Designing a nanobody against a bacterial FeoA-like protein

The target is a bacterial ferrous iron transporter FeoA-like domain-containing protein. Its binding site combines a largely hydrophobic helical surface, a neighbouring strand and the loops beside them.

Target sequence: MNLLEAEEGKEYIVKEILTDDEELNAFLFSLGCYSGEPITVISHLKGGCVVSIKDGRYNMDTDLAKAISI

Starting nanobody: QLQLVESGGGLVQAGGSMRLSCAASGTISNYDRGWHRQAPGKQRELVARIENGRTYYDDSVKGRFTISRDNTKNTVYLQMNSLKVEDTAVYYCAAIVRFGSGPPSYSISYWGQGTQVTVSS

Predicted complex (target, then binder):
């Protein structure tokens, strides 16, 4: 499943990042978003979701949320 | 961690002016920046955006609000003139980063904690 399917407020563990974009993957890694790390969807929005990673909050668009397997 | 801090909000009379500031930590000078607002009982809406030298404004603020940036201070401003009661809201600044060159492409944005703007009649 991916972040769009996640229950709000429930902590999941990132399974894998399903993109080939090297810069994006490095950026996600710098936030603490990579395989084995906890992630929580705070709220679902039209066009994406708000996530919590290591006490940081980020808005990810729909295509990015689909690419984060949990 | 990237951090965005809004300041400059407060109480102002209708017809007045106010300038909001959004200071960022880290190296986000290349990111698109913007201001959104959320009035009581409403969804958050885009107010203004500045990207690669171009500016965009919501029709409700066009001609009254001006977004600008100072890359040397890593700060974005929203100058608000001719304020109206309906401009009352919490104002959030955002930094938006995009990746990819085609379908799919991806974006991540960061939001500050918000600053309250209250316009009294």
């Amino acid at each position: 499943m991916n972040l769009l399917e996640a229950e709000e407020g429930k902590e999941y563990i990132v399974k894998e990042i399903l993109t080939d974009d090297e810069e994006l993957n490095a950026f996600l890694f710098s936030l603490g978003c990579y395989s084995g790390e906890p992630i929580t969807v705070i709220s679902h929005l039209k066009g994406g979701c708000v996530v919590s990673i290591k006490d940081g909050r980020y808005n990810m668009d729909t295509d990015l949320a689909k690419a984060i397997s949990i | 961690q990237l951090q965005l801090v809004e300041s400059g909000g407060g109480l102002v009379q209708a017809g007045g002016s106010m300038r909001l500031s959004c200071a960022a930590s880290g190296t986000i000078s290349n990111y698109d920046r913007g201001w959104h607002r959320q009035a009581p009982g409403k969804q958050r809406e885009l107010v203004a955006r500045i990207e690669n030298g171009r500016t965009y404004y919501d029709d409700s603020v066009k001609g009254r609000f001006t977004i600008s940036r100072d890359n040397t201070k890593n700060t974005v401003y929203l100058q608000m003139n001719s304020l109206k009661v309906e401009d009352t809201a919490v104002y959030y600044c955002a930094a938006i980063v995009r990746f990819g060159s085609g379908p799919p492409s991806y974006s991540i944005s960061y939001w500050g904690q918000g600053t309250q703007v209250t316009v009294s009649s």

Structures and outcomes alike are computational: a prediction, not an assay, decides each verdict. Numbering is sequential along each chain, with no antibody scheme.

The target's helices present E23, L24, F27, L28, L31, D63 and L64, its strand runs from G56 to D61, and a loop adds T19 and D21. The starting nanobody meets this site through CDR3. Each trial is made on, and compared with, the best design so far, called the template.

Q: Does G100N/S107L make the predicted binder–target association less stable?

A: Yes, it becomes less stable. In the template's CDR3, G100 grazes target D21, while S107 hydrogen-bonds to target D61 through both backbone and side chain. The variant cannot be placed reliably on the target, and neither substitution can be singled out. Both are dropped.

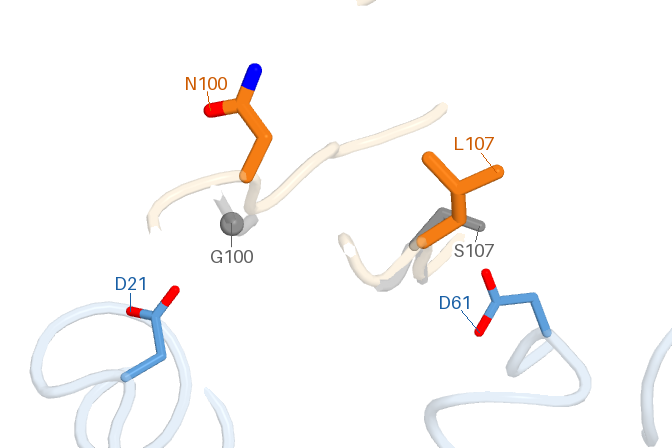
G100N/S107L near target D21 and D61, with old side chains gray, new ones orange and target residues blue. The close-ups each come from a single predicted structure, whose polar contacts are dashed; the description keeps to bonds found in a majority of the models.

Q: What's the verdict on R54I?

A: Neutral: predicted binding is about the same. This CDR2 position makes no lasting target contact as either arginine or isoleucine, which may be why removing its charge matters little. The template keeps R54.

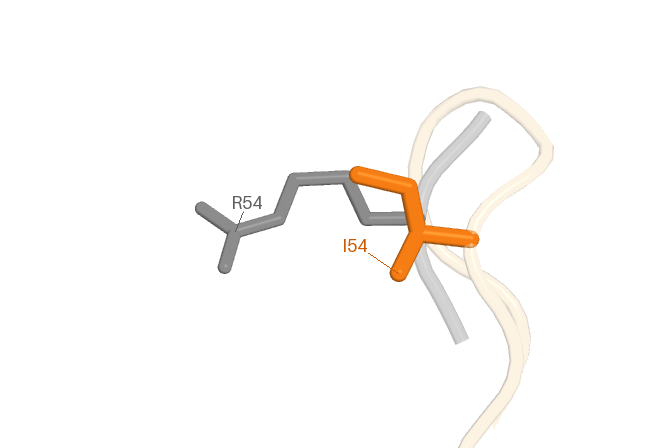
R54I, with no target residue close enough to draw.

Q: Is predicted binding diminished in the S109A variant?

A: No, it is essentially unchanged. CDR3 residue 109 forms a backbone-to-backbone hydrogen bond with target N59, which alanine can make just as serine does. Binder Y110 gains contact with target L31, without evident benefit. The template stays as it is.

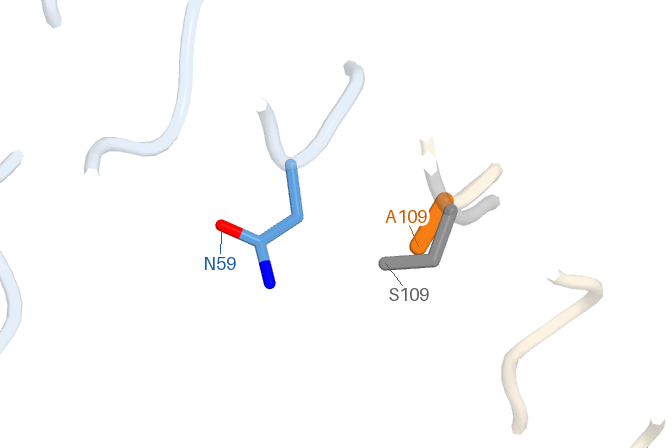
S109A beside target N59.

Q: Does N30D/V97P compromise binding?

A: Yes, predicted binding is compromised. CDR1 residue 30 has no steady target contact before or after, and CDR3 residue 97 still rests on target F27. Contacts even appear elsewhere, with target L31, M60 and D61, so they do not explain the loss. Proline may strain the loop, or the added charge may be unwelcome. Neither is kept.

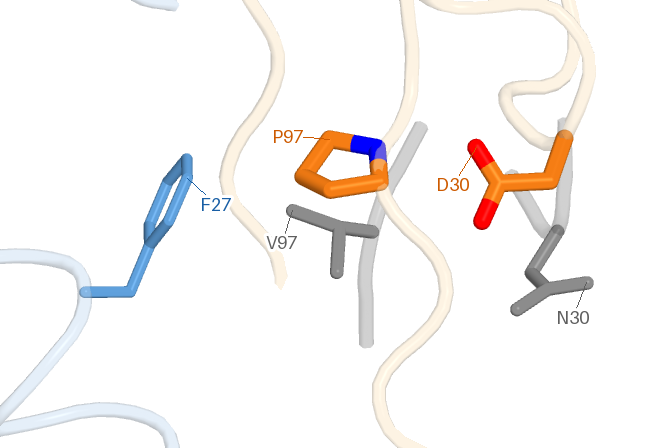
N30D/V97P, with target F27.

Q: Might the I96V/V97I variant be expected to bind more poorly?

A: No; it is expected to bind better. Binder residue 96 remains without steady contact, while 97 continues to lie against target F27. Isoleucine's extra carbon may fit the aromatic ring more snugly, although this trial cannot divide the credit. Both substitutions enter the template.

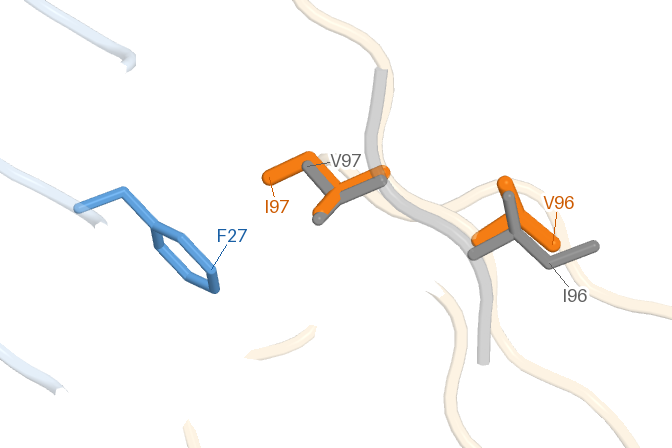
I96V/V97I, with target F27.

Q: How does predicted binding shift, if at all, with F99G/I108F?

A: It shifts downward. In CDR3, F99 covers target E23, L24 and F27, whereas glycine only brushes target D21 and L24. Binder F108 keeps isoleucine's contacts with target F27, Y58 and L64 and adds L28, L31 and M60. Either that wider reach fails to repay the lost ring, or the extra bulk may itself be costly. The template is retained.

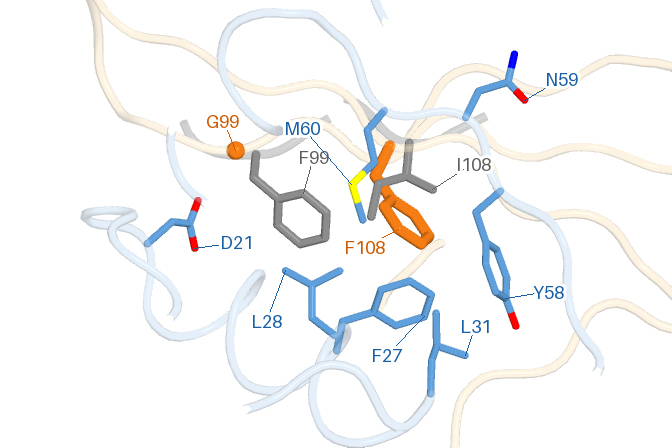
F99G/I108F among target D21, F27, L28, L31, Y58, N59 and M60.

Q: Does Y106N/S109D make the modelled association less stable?

A: Yes, far less stable, and no dependable bound arrangement emerges. In the template, Y106 lies across target T19, L24, D63 and L64, and S109 hydrogen-bonds to target N59. Asparagine probably cannot replace the ring's broad surface, and aspartate brings negative charge toward an already acidic site. Either could be responsible, and both are discarded.

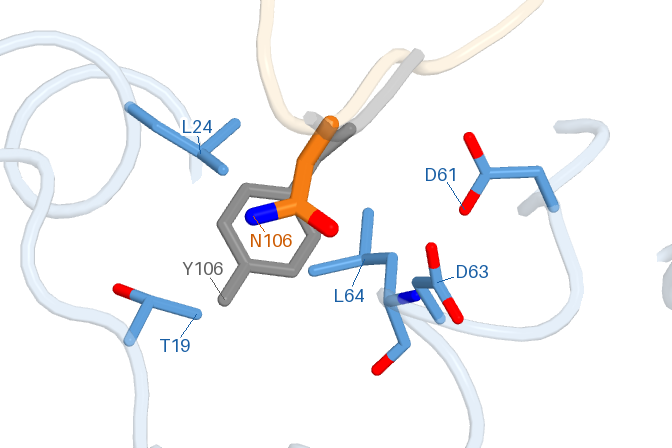
Y106N with target T19, L24, D61, D63 and L64.

Q: What's the verdict on F99Y/P104K?

A: Unfavourable, with weaker predicted binding. Binder Y99 retains phenylalanine's partners and adds target D21, while CDR3 residue 104 trades a glancing contact with target D63 for one with D20. Among other shifts, binder I108 loses target L64 and binder Y110 loses target F27, suggesting that the loop sits less well. The template is unchanged.

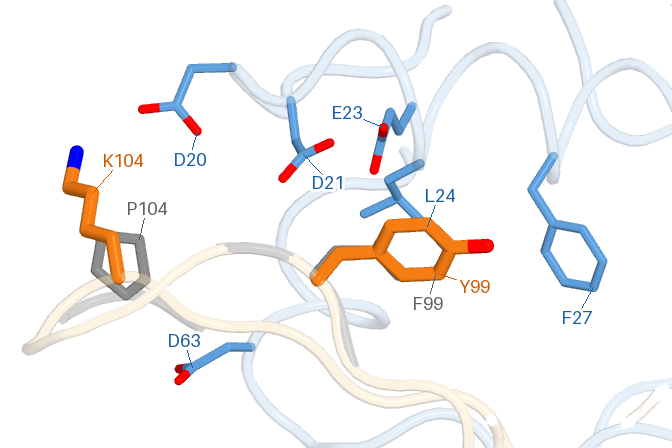
F99Y/P104K with target D20, D21, E23, L24, F27 and D63.

Q: Is binding diminished in the S107F/Y110F variant?

A: No, it is predicted to be about the same. Binder F107 gives up serine's side-chain hydrogen bond to target D61, but leans against that residue and preserves the backbone bonds. Binder F110 keeps target Y58 and loses F27. Neither hydroxyl appears essential, but the pair is not adopted.

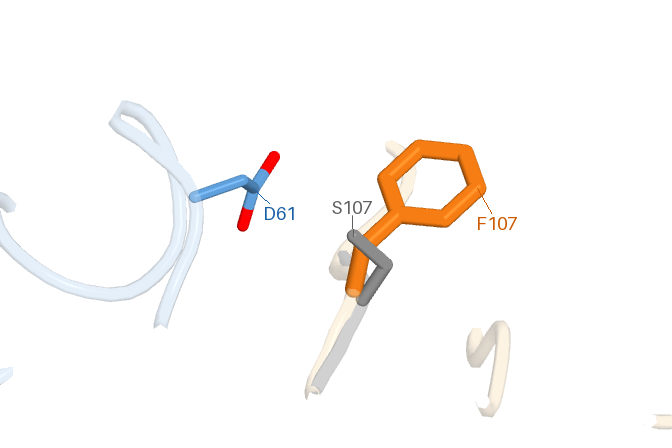
S107F beside target D61.

Q: Does F99V compromise binding?

A: Yes, predicted binding is severely compromised. The template's ring spans target E23, L24 and F27, whereas the valine variant has no trustworthy placement. Valine is hydrophobic but short and branched, so this helical patch seems to need phenylalanine's reach and flat face. F99 stays.

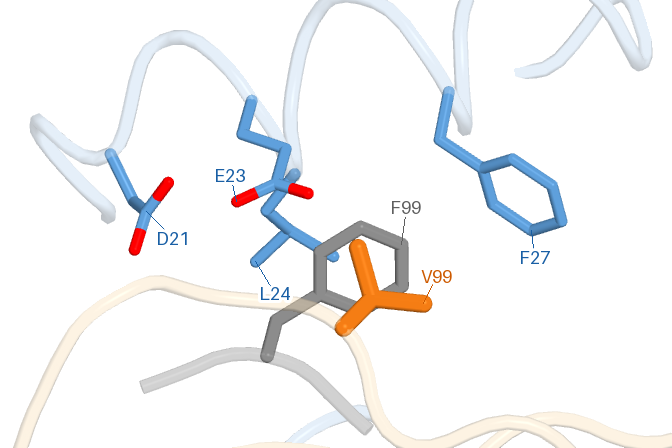
F99V with target D21, E23, L24 and F27.

Q: Might the T55P variant be expected to bind more poorly?

A: No; similar binding is expected. Neither threonine nor proline at this CDR2 position steadily touches the target, and the loop apparently tolerates the stiffer residue. The template keeps T55.

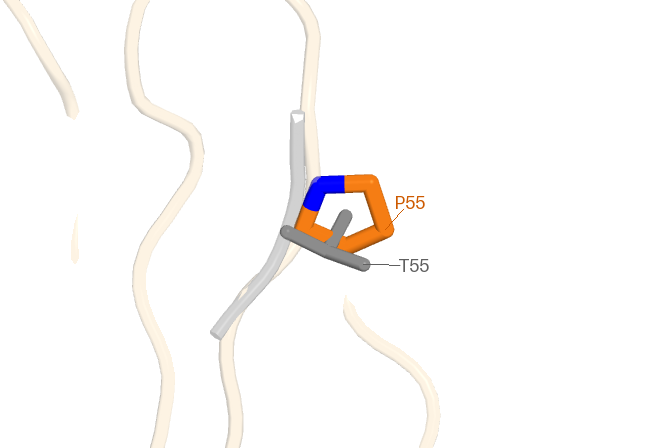
T55P, with the old binder laid onto the new pose and no target residue near enough to draw.

Q: How does computed binding shift, if at all, with Y106G/S109D?

A: It shifts sharply downward, leaving no reliable pose. Glycine removes the binder ring that covers target T19, L24, D63 and L64, and aspartate replaces the serine bonded to target N59. Because S109D also accompanies Y106N, the lost ring and the added charge remain confounded. The template stands.

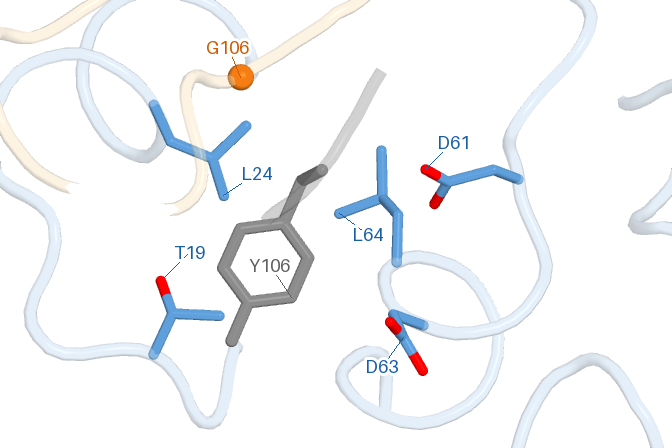
Y106G, with the variant laid onto the earlier design's pose beside target T19, L24, D61, D63 and L64.

Q: Does Y31H/S109A make the predicted association less stable?

A: No, it becomes more stable. CDR1 residue 31 touches target F27 as either tyrosine or histidine. Binder A109 loses serine's side-chain bond to target N59 but keeps the backbone bond. Binder L2 now meets target F27 and L31, while binder Y110 leaves F27. S109A alone is neutral on the earlier template, which hints at a role for histidine or the combination. Both are carried forward.

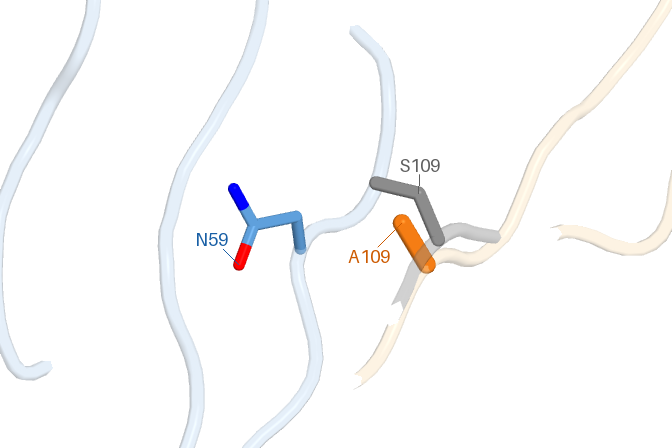
S109A beside target N59.

Q: What's the verdict on F99S?

A: Unfavourable, with far weaker predicted binding. Serine touches target D21 in place of the ring's partners, target E23, L24 and F27, and binder L2 loses target L31. A small polar side chain presumably leaves the hydrophobic patch poorly covered. The template keeps F99.

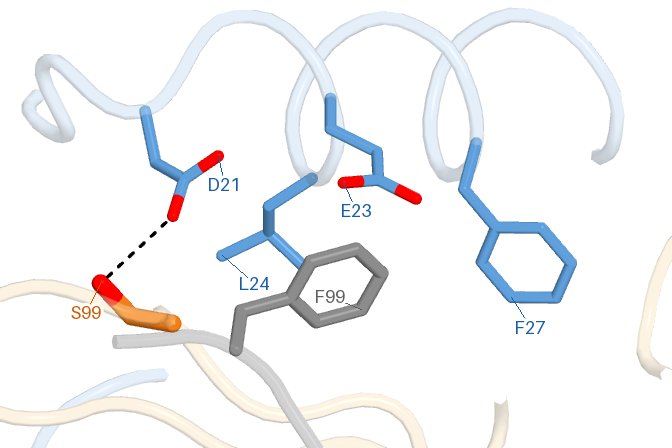
F99S with target D21, E23, L24 and F27.

Q: Is predicted binding diminished in the R33V variant?

A: No; it is greatly enhanced. Neither residue at this CDR1 position makes steady target contact. Binder Q1 gains target G56 and binder Y110 loses target Y58, which hardly explains so large a change. Replacing a long, charged side chain may help indirectly by letting the binding loops settle differently. V33 joins the template.

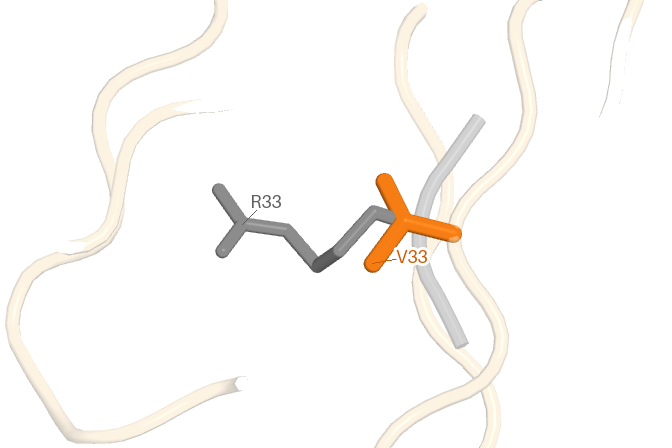
R33V, with no target residue close enough to draw.

Q: Does Y106A/S107I compromise binding?

A: Yes, modelled binding is heavily compromised. Binder A106 still touches target L24 and L64 but loses T19 and D63. Binder I107 keeps the backbone bonds to target D61 and swaps the side-chain bond for packing, much as the tolerated F107 does. The missing tyrosine is therefore the likelier cause, though it is not isolated. Neither substitution is kept.

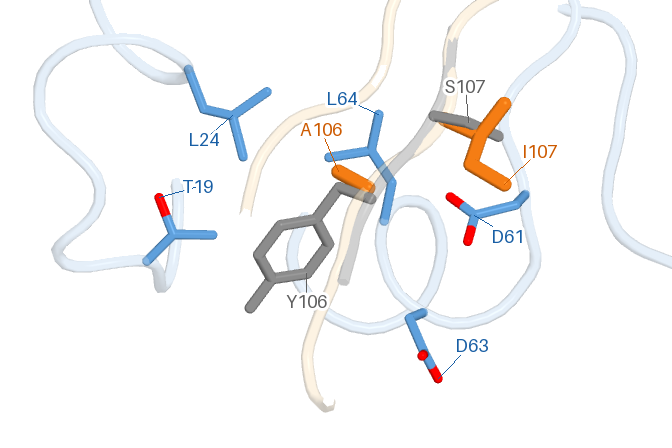
Y106A/S107I with target T19, L24, D61, D63 and L64.

Q: Might the I97V variant be expected to bind more poorly?

A: Yes, poorer binding is expected. Isoleucine sits against target F27, whereas the shorter valine only skims it. This reversal isolates binder position 97 and supports the idea that the extra carbon improves the fit. I97 stays.

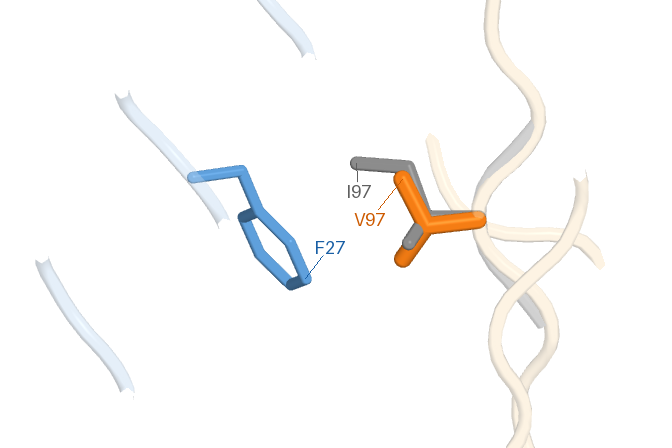
I97V beside target F27.

The best design overall carries Y31H/R33V/I96V/V97I/S109A. It is predicted to bind far better than the starting nanobody, with a confidently modelled interface.

Final sequence: QLQLVESGGGLVQAGGSMRLSCAASGTISNHDVGWHRQAPGKQRELVARIENGRTYYDDSVKGRFTISRDNTKNTVYLQMNSLKVEDTAVYYCAAVIRFGSGPPSYSIAYWGQGTQVTVSS

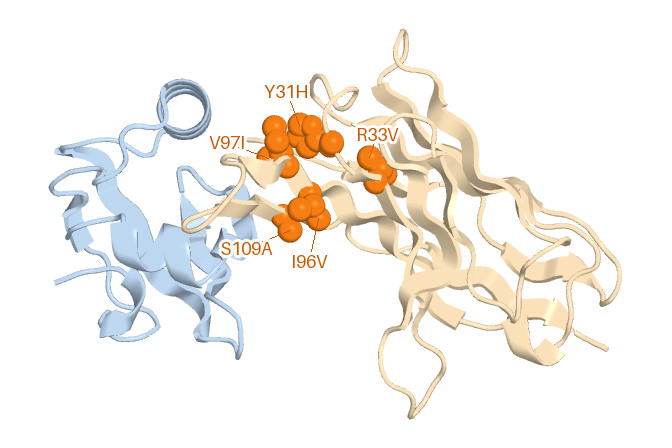
The final complex, with the target pale blue, the binder pale orange and side chains that differ from the start as orange spheres.

The predictions favour a binder whose CDR3 covers the target's helices with hydrophobic side chains: phenylalanine at 99 against target E23, L24 and F27, isoleucine at 97 against target F27, and probably tyrosine at 106 across target T19, L24, D63 and L64. Binder I108 bridges target F27, Y58 and L64. Binder residues 107 and 109 pair with target D61 and N59 through their backbones, so their side chains have some latitude. At the binder's N-terminus, Q1 meets target G56 and L2 meets target F27, L31 and Y58.

The predictions also favour valine over arginine at binder position 33, despite its lack of steady contact, and H31 together with A109. They argue against shrinking binder residues 97 or 99. Small residues at 106, aspartate at 109 and proline at 97 also look best avoided, although each is tested only alongside another substitution.